Biochemist: The target is a DsrE family protein from Candidatus Acidulodesulfobacterales, and the binder is a 69-residue minibinder.

Target: MAKVAVIVLEGTELKESVAKMRHAKIYSKEIKAEGNEIILIFDGNGTKWLDIISNDTSDFDFLNKLFREIQSMGIIYRACDFCSTRKEVKDSLVKKNIELVSEYDGHPNVGRLINEGYQVIVI

Starting binder: MTEREEQERELEGLARRFAAFIRERGGRLSESEYADLFARELLPEYDEEDADNLMILVGIRLVEFRRRQ

Structure prediction before any mutation:
């Protein structure tokens, strides 16, 4: 039984970006389904993904579907505080009670995750 | 022109076409109407996986357009 962190750095700009986000979701679900601990961390441009998919006032319900899948599996998700500010999505995420991480110069602390026994996948 | 620049131009064109269609219909499409427009405009020109990814990208751009207004 492993502890895994999946970090999404990929943004929302390209077809390949969508494919990468889809795989981040798939990996997180597979990891959880195999009885492992999983945390999904949206960092860098990835914070834009969390904003877009978590917007429950969206006119485009298919975007929310990705978020609902993550929630329905009970997957823990967080966003980088610093990057959420820089990408101008922080207010939106805070309004939705999404937990922001500010551990190392405003970012998640990957070193701490490793020390705590997390395997880290970056997308 | 790079592949990234081509993809961006392609996406911008699609987003403008969808935005124009949405405006003509009163500013909102149901999910099924959006899917029908997507199938009509994208599936003839793209394989299904590319079309599905483009649908998501177009949706994102339309959300961003709305936020700027």
């Amino acid at each position: 039984m492993a502890k895994v962190a999946v970090i999404v750095l990929e943004g929302t700009e390209l077809k390949e970006s969508v494919a990468k986000m889809r795989h981040a979701k798939i990996y997180s679900k597979e990891i959880k389904a195999e009885g492992n601990e999983i945390i999904l961390i949206f960092d860098g441009n990835g914070t834009k993904w969390l904003d877009i998919i978590s917007n429950d006032t969206s006119d485009f319900d298919f975007l929310n579907k990705l978020f609902r899948e993550i929630q329905s599996m009970g997957i823990i998700y967080r966003a980088c505080d610093f990057c959420s500010t820089r990408k101008e999505v922080k207010d939106s995420l805070v309004k939705k009670n999404i937990e922001l991480v500010s551990e190392y110069d405003g970012h998640p602390n990957v070193g701490r995750l490793i020390n705590e026994g997390y395997q880290v996948i970056v997308i | 022109m790079t592949e990234r620049e081509e993809q961006e131009r392609e996406l911008e064109g699609l987003a403008r076409r969808f935005a124009a269609f949405i405006r003509e219909r009163g500013g909102r499409l149901s999910e099924s109407e959006y899917a029908d427009l997507f199938a009509r405009e994208l599936l003839p020109e793209y394989d299904e996986e590319d079309a599905d990814n483009l649908m998501i990208l177009v949706g994102i751009r339309l959300v961003e357009f709305r936020r700027r207004q």

What is the site like?

Structural biologist: Target residues L14, V18, W49, I52, F60, F62 and L63 offer hydrophobic surface, bordered by charged E13, K15, R22, D51, D59 and D61. All structures and binding effects here are predictions, not experimental findings.

Biochemist: Binder E31, in helix 2, sits near the like charge of target D61. What does E31->D do?

Structural biologist: It is predicted to be helpful, and this mutant becomes the parent. D31 packs against target D59 and F60, while binder S32 hydrogen-bonds to the target's D61 backbone. The shorter side chain may fit this loop better, although it still lies near a negative charge, D59.

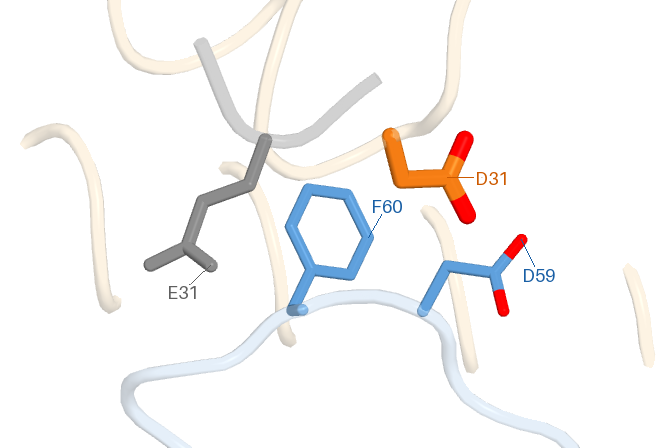
E31->D beside target D59 and F60, with the old side chain gray, the new one orange and target residues blue. These views use one predicted model apiece and draw its polar contacts as dashes; the text counts only contacts that most of the models share.

Biochemist: In helix 1, R4 pairs with target E13 and touches L14, E8 grazes E13, and F18 rests on target F60. What about R4->Y, E8->L and F18->W?

Structural biologist: Together they are predicted to be harmful. Y4 and L8 touch target L14, but W18 finds no lasting partner and D31 leaves the target loop. Weaker packing around F60 may be responsible.

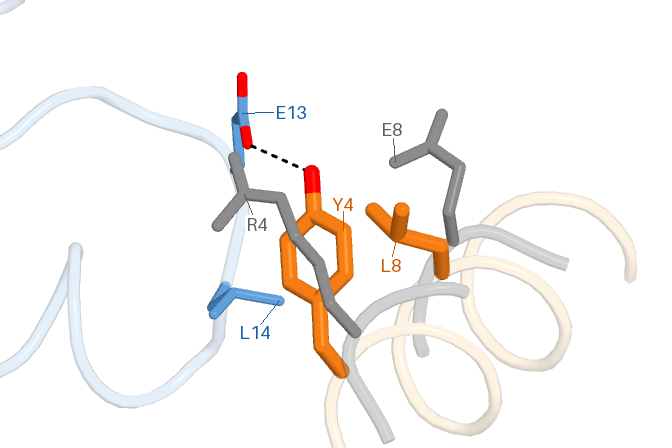
R4->Y and E8->L with target E13 and L14.

Biochemist: Next are F21->L, G59->A and V63->I. F21 has no stable target contact. In helix 3, G59 skims target F60 and F62, and V63 meets target I52 and F60.

Structural biologist: This set is predicted to be advantageous and is carried forward. A59 packs against both phenylalanines, I63 keeps valine's partners, and L21 stays off the target. D31 now hydrogen-bonds to the target's D61 backbone. Alanine may fill a gap and steady the helix, but its share is not isolated.

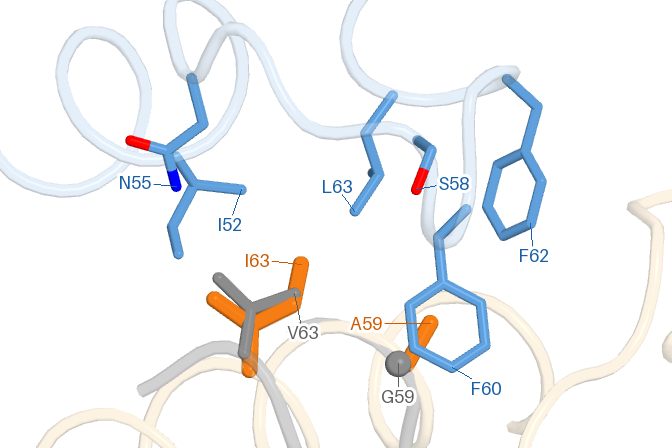
V63->I and G59->A with target I52, F60, F62 and L63.

Biochemist: I56, in helix 3, leans on target V18. What if we take I56->V alone?

Structural biologist: It is predicted to be harmless, with no gain, so the parent stays. Valine reaches target V18 and F62, suggesting that the extra carbon is dispensable.

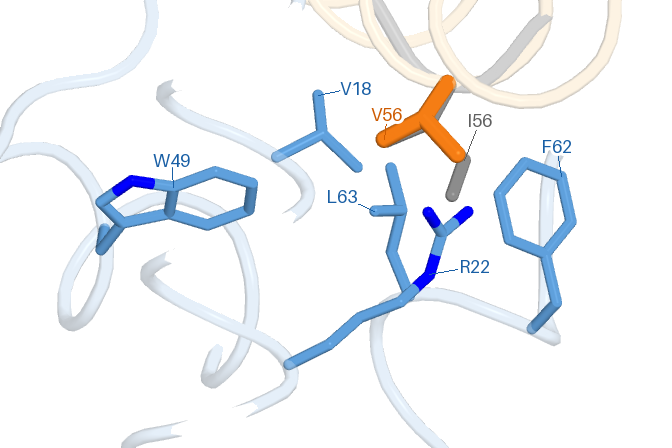
I56->V with target V18 and F62.

Biochemist: And I56->V with L11->I and L29->I? L11 brushes target E13, and L29, in a loop, has no regular partner.

Structural biologist: The combination is predicted to be helpful and becomes the parent. I29 packs on target F60, D31 adds a hydrogen bond to that residue's backbone, V56 retains V18, and I11 remains peripheral. Since I56->V alone was neutral, the gain probably involves one or both new isoleucines.

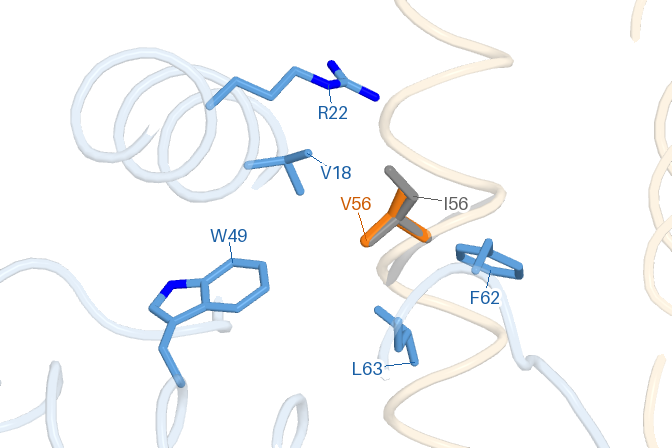
I56->V with target V18 and nearby W49, F62 and L63.

Biochemist: Y34 in helix 2 contacts target F60 and F62. In helix 3, L57 covers target L14, K15 and V18, and R66 pairs with target D59. How do Y34->K, L57->M and R66->F fare?

Structural biologist: They are predicted to be severely damaging. K34 reaches target D59 and F60 but loses F62, M57 shifts from K15 toward T12 and E13, and F66 loses the salt bridge. Giving up both aromatic packing and a charge pair could explain it.

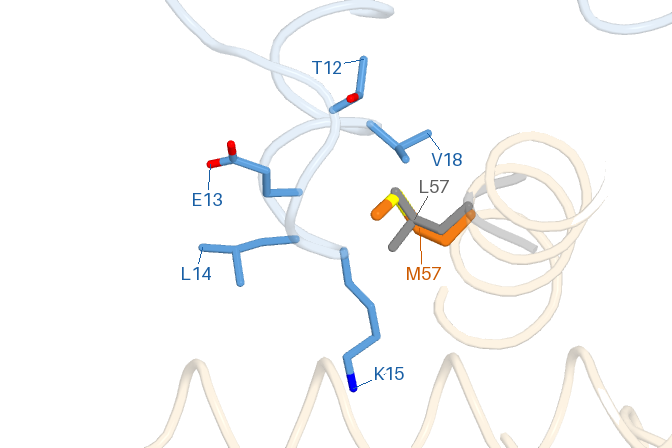
L57->M with target T12, E13, L14, K15 and V18.

Biochemist: What about R4->Y, D31->N and R67->N? R4 pairs with target E13, D31 bonds to the backbone of target F60, D61 and F62, and R67 in helix 3 pairs with target D51.

Structural biologist: This mutant is predicted to be harmful. Y4 still touches the target, N67 does not, and N31 keeps only the D61 hydrogen bond. Aspartate may suit this loop because both its oxygens can accept bonds from backbone amides, though the other mutations cloud that inference.

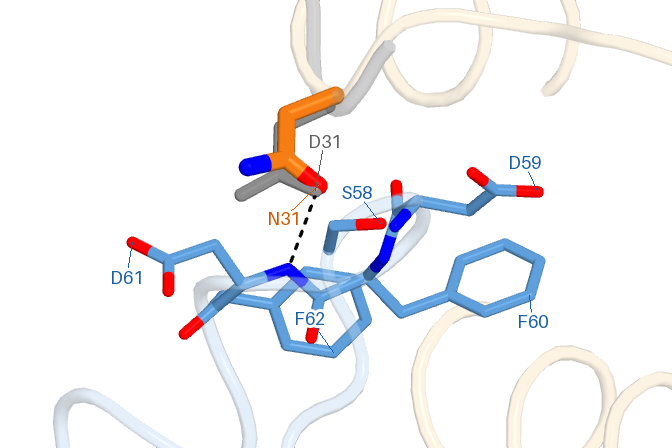
D31->N with target F60, D61 and F62.

Biochemist: E8 lies near the like-charged target E13. In helix 3, D52 hardly reaches target R22, while N53 hydrogen-bonds to it and touches K15 and V18. What follows from E8->L, D52->Q and N53->Y?

Structural biologist: They are predicted to be tolerated, without improving on the parent. L8 packs on target E13 and L14, Y53 trades the R22 bond for contact with A19, and Q52 has no partner. New packing may offset lost polar contacts.

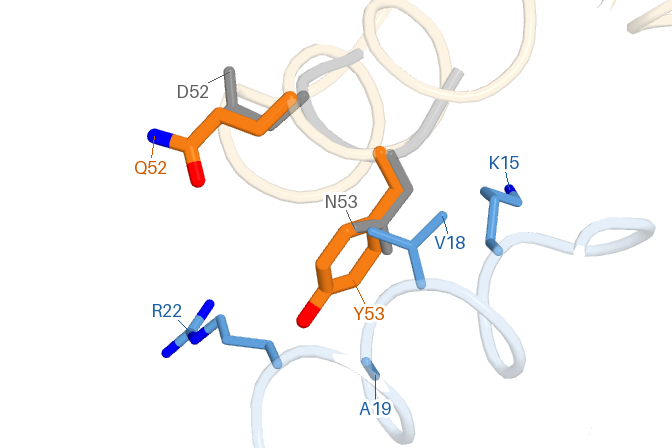
N53->Y and D52->Q with target K15, V18, A19 and R22.

Biochemist: Consider A59->L, I63->Y and R67->H. A59 sits against target F60 and F62, I63 against I52 and F60, and R67 pairs with D51.

Structural biologist: The trio is predicted to be very harmful. L59 additionally reaches target L63 and Y63 bonds to N55, but H67 loses the salt bridge, and binder R28 and I29 let go of the target loop. The bulkier side chains may crowd that loop.

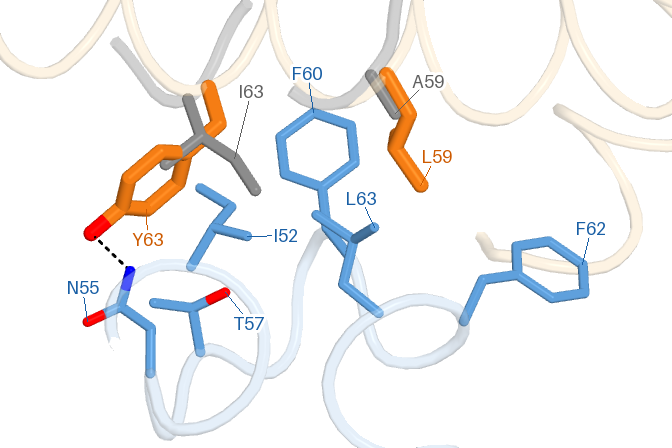
I63->Y and A59->L with target I52, N55, F60, F62 and L63.

Biochemist: R66 packs and pairs with target D59. Does R66->K matter?

Structural biologist: It is predicted to be harmless, and the parent is unchanged. Lysine keeps the salt bridge, so either positive side chain seems adequate.

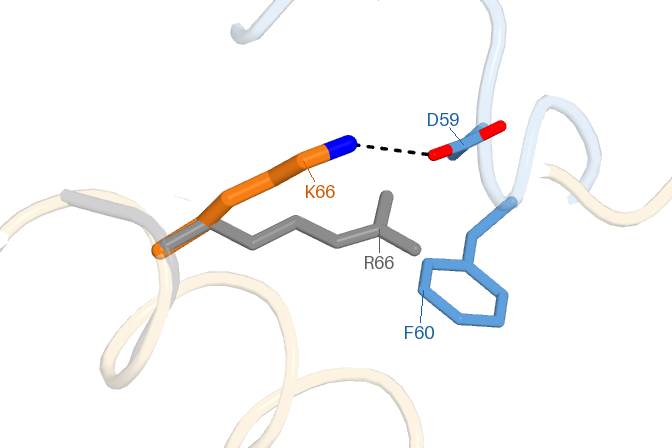
R66->K with target D59 and F60.

Biochemist: Now R4->Y, I22->F and R61->E. R4 pairs with target E13, I22 in helix 1 grazes target F60, and R61 in helix 3 bonds to the backbone of target T12 and E13.

Structural biologist: These are predicted to be strongly damaging. Y4 retains target L14 and F22 packs on F60, but E61 loses its hold. Glutamate cannot donate hydrogen bonds as arginine does, a plausible but unseparated cause.

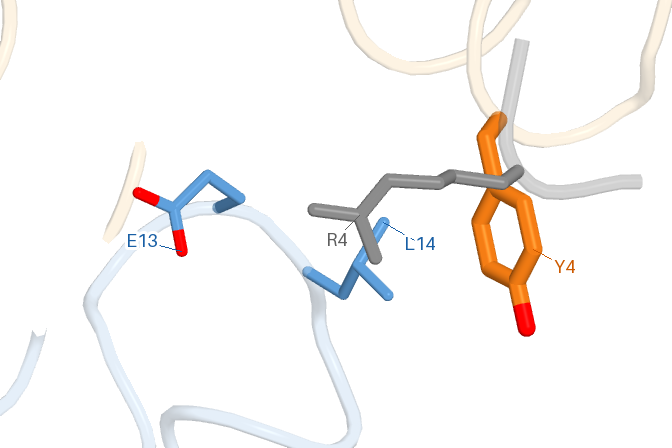
R4->Y with target E13 and L14.

Biochemist: Q7, in helix 1, touches target L14 and bonds to the K15 backbone. I29 rests on target F60, and D31 holds that loop's backbone. What of Q7->L, I29->V and D31->Q?

Structural biologist: They are predicted to be highly harmful. L7 keeps the packing, V29 slips off F60, and Q31 touches only target F62. Losing backbone hydrogen bonds at two separate places is a likely reason.

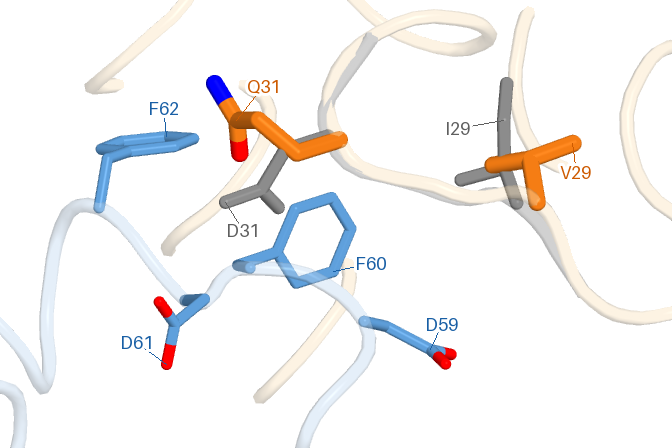
D31->Q and I29->V with target D59, F60, D61 and F62.

Biochemist: E10 in helix 1 and D50 in helix 3 both pair with target K15, which L57 also touches. What happens with E10->S, D50->K and L57->M?

Structural biologist: The mutant is predicted to be severely damaging. Both salt bridges vanish, and M57 again moves off K15. That lysine probably prefers acidic neighbors to another lysine, though methionine may contribute to the loss.

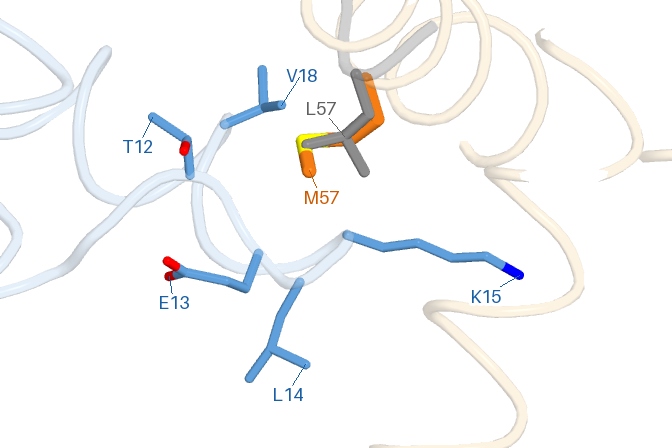
L57->M with target T12, E13, L14, K15 and V18.

Biochemist: R4 pairs with target E13 and packs on L14. What about reversing its charge with R4->E?

Structural biologist: That is predicted to be tolerated, leaving the parent in place. E4 keeps only the L14 contact. The salt bridge thus looks dispensable, and its loss is unlikely to explain the mutants containing Y4.

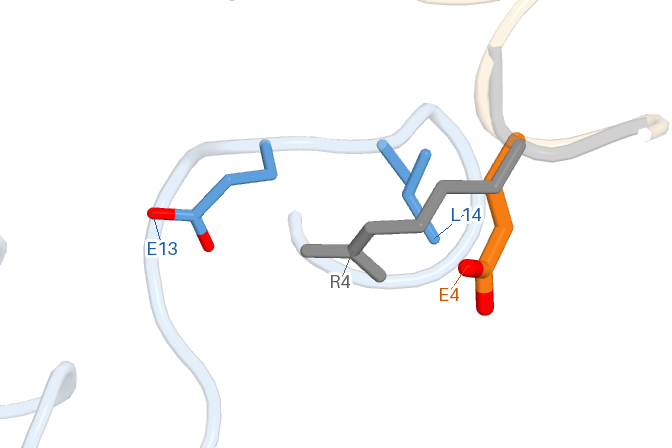
R4->E with target E13 and L14.

Biochemist: Take D50->N, V56->A and L57->F. D50 pairs with target K15, V56 touches V18, and L57 spans L14, K15 and V18.

Structural biologist: Together they are predicted to be very damaging. N50 only brushes K15, A56 still meets V18, and F57 leaves V18 for E13. Binder Q7 also loses its contacts. The ring may fit poorly, compounding the lost charge pair.

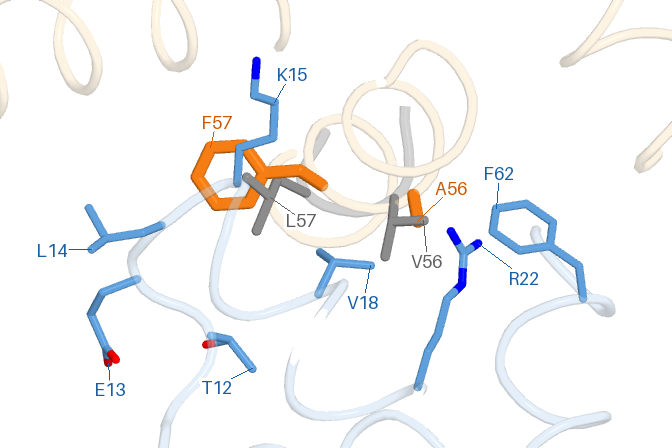
L57->F and V56->A with target E13, L14, K15 and V18.

Biochemist: I63 packs on target I52 and F60. What does reverting it with I63->V do?

Structural biologist: It is predicted to be harmless, and the parent keeps isoleucine. Valine touches the same residues, hinting that the earlier gain owed more to G59->A or F21->L.

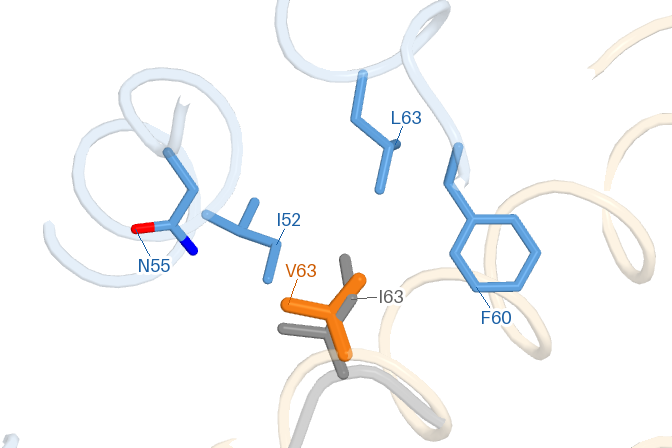
I63->V with target I52 and F60.

Biochemist: And I29->M, D52->E and N53->K? I29 rests on target F60, D52 grazes R22, and N53 hydrogen-bonds to R22.

Structural biologist: They are predicted to be tolerated, with no advance on the parent. M29 leaves F60, K53 keeps target K15 and V18 but drops the hydrogen bond, and E52 pairs with R22. These changes may balance, or the contacts may matter little.

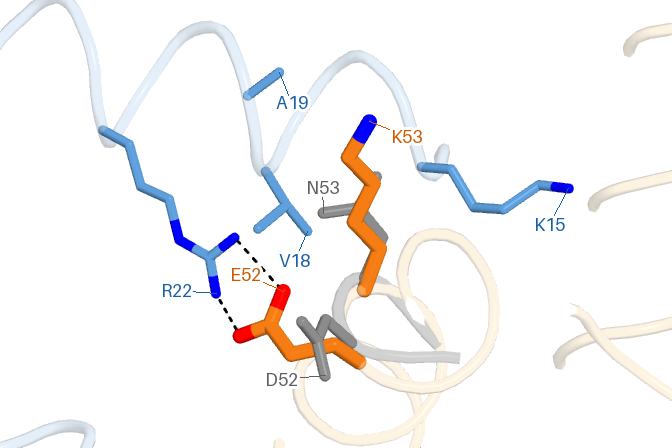
N53->K and D52->E with target K15, V18, A19 and R22.

Biochemist: Which design is best overall?

Structural biologist: The one carrying L11->I, F21->L, L29->I, E31->D, I56->V, G59->A and V63->I. It is predicted to bind far better than the start, with a confidently modelled interface.

Final binder: MTEREEQEREIEGLARRFAALIRERGGRISDSEYADLFARELLPEYDEEDADNLMVLVAIRLIEFRRRQ

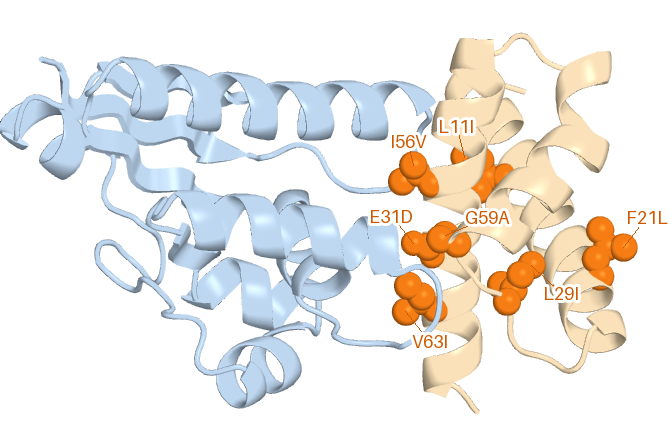
The final complex, with the target pale blue, the binder pale orange and side chains that differ from the start as orange spheres.

Biochemist: So what does this target want from a binder?

Structural biologist: The predictions favor modest hydrophobic side chains along binder helix 3: V56 and L57 on target V18, A59 against the two phenylalanines, and isoleucine or valine at 63. Binder I60, never varied, packs on target W49 and I52. The target's F60 loop appears to want D31 at its backbone, Y34 alongside, and arginine or lysine at binder 66 for D59.

Around that core, the predictions favor keeping binder D50 for target K15, Q7 and R61 for backbone hydrogen bonds, and R67 for target D51. Binder positions 4, 8, 52 and 53 look permissive. They argue against bulky residues at binder 59 and 63, replacing L57, amides in place of D31, and removing both acids beside target K15, although each warning rests on mutants with several mutations.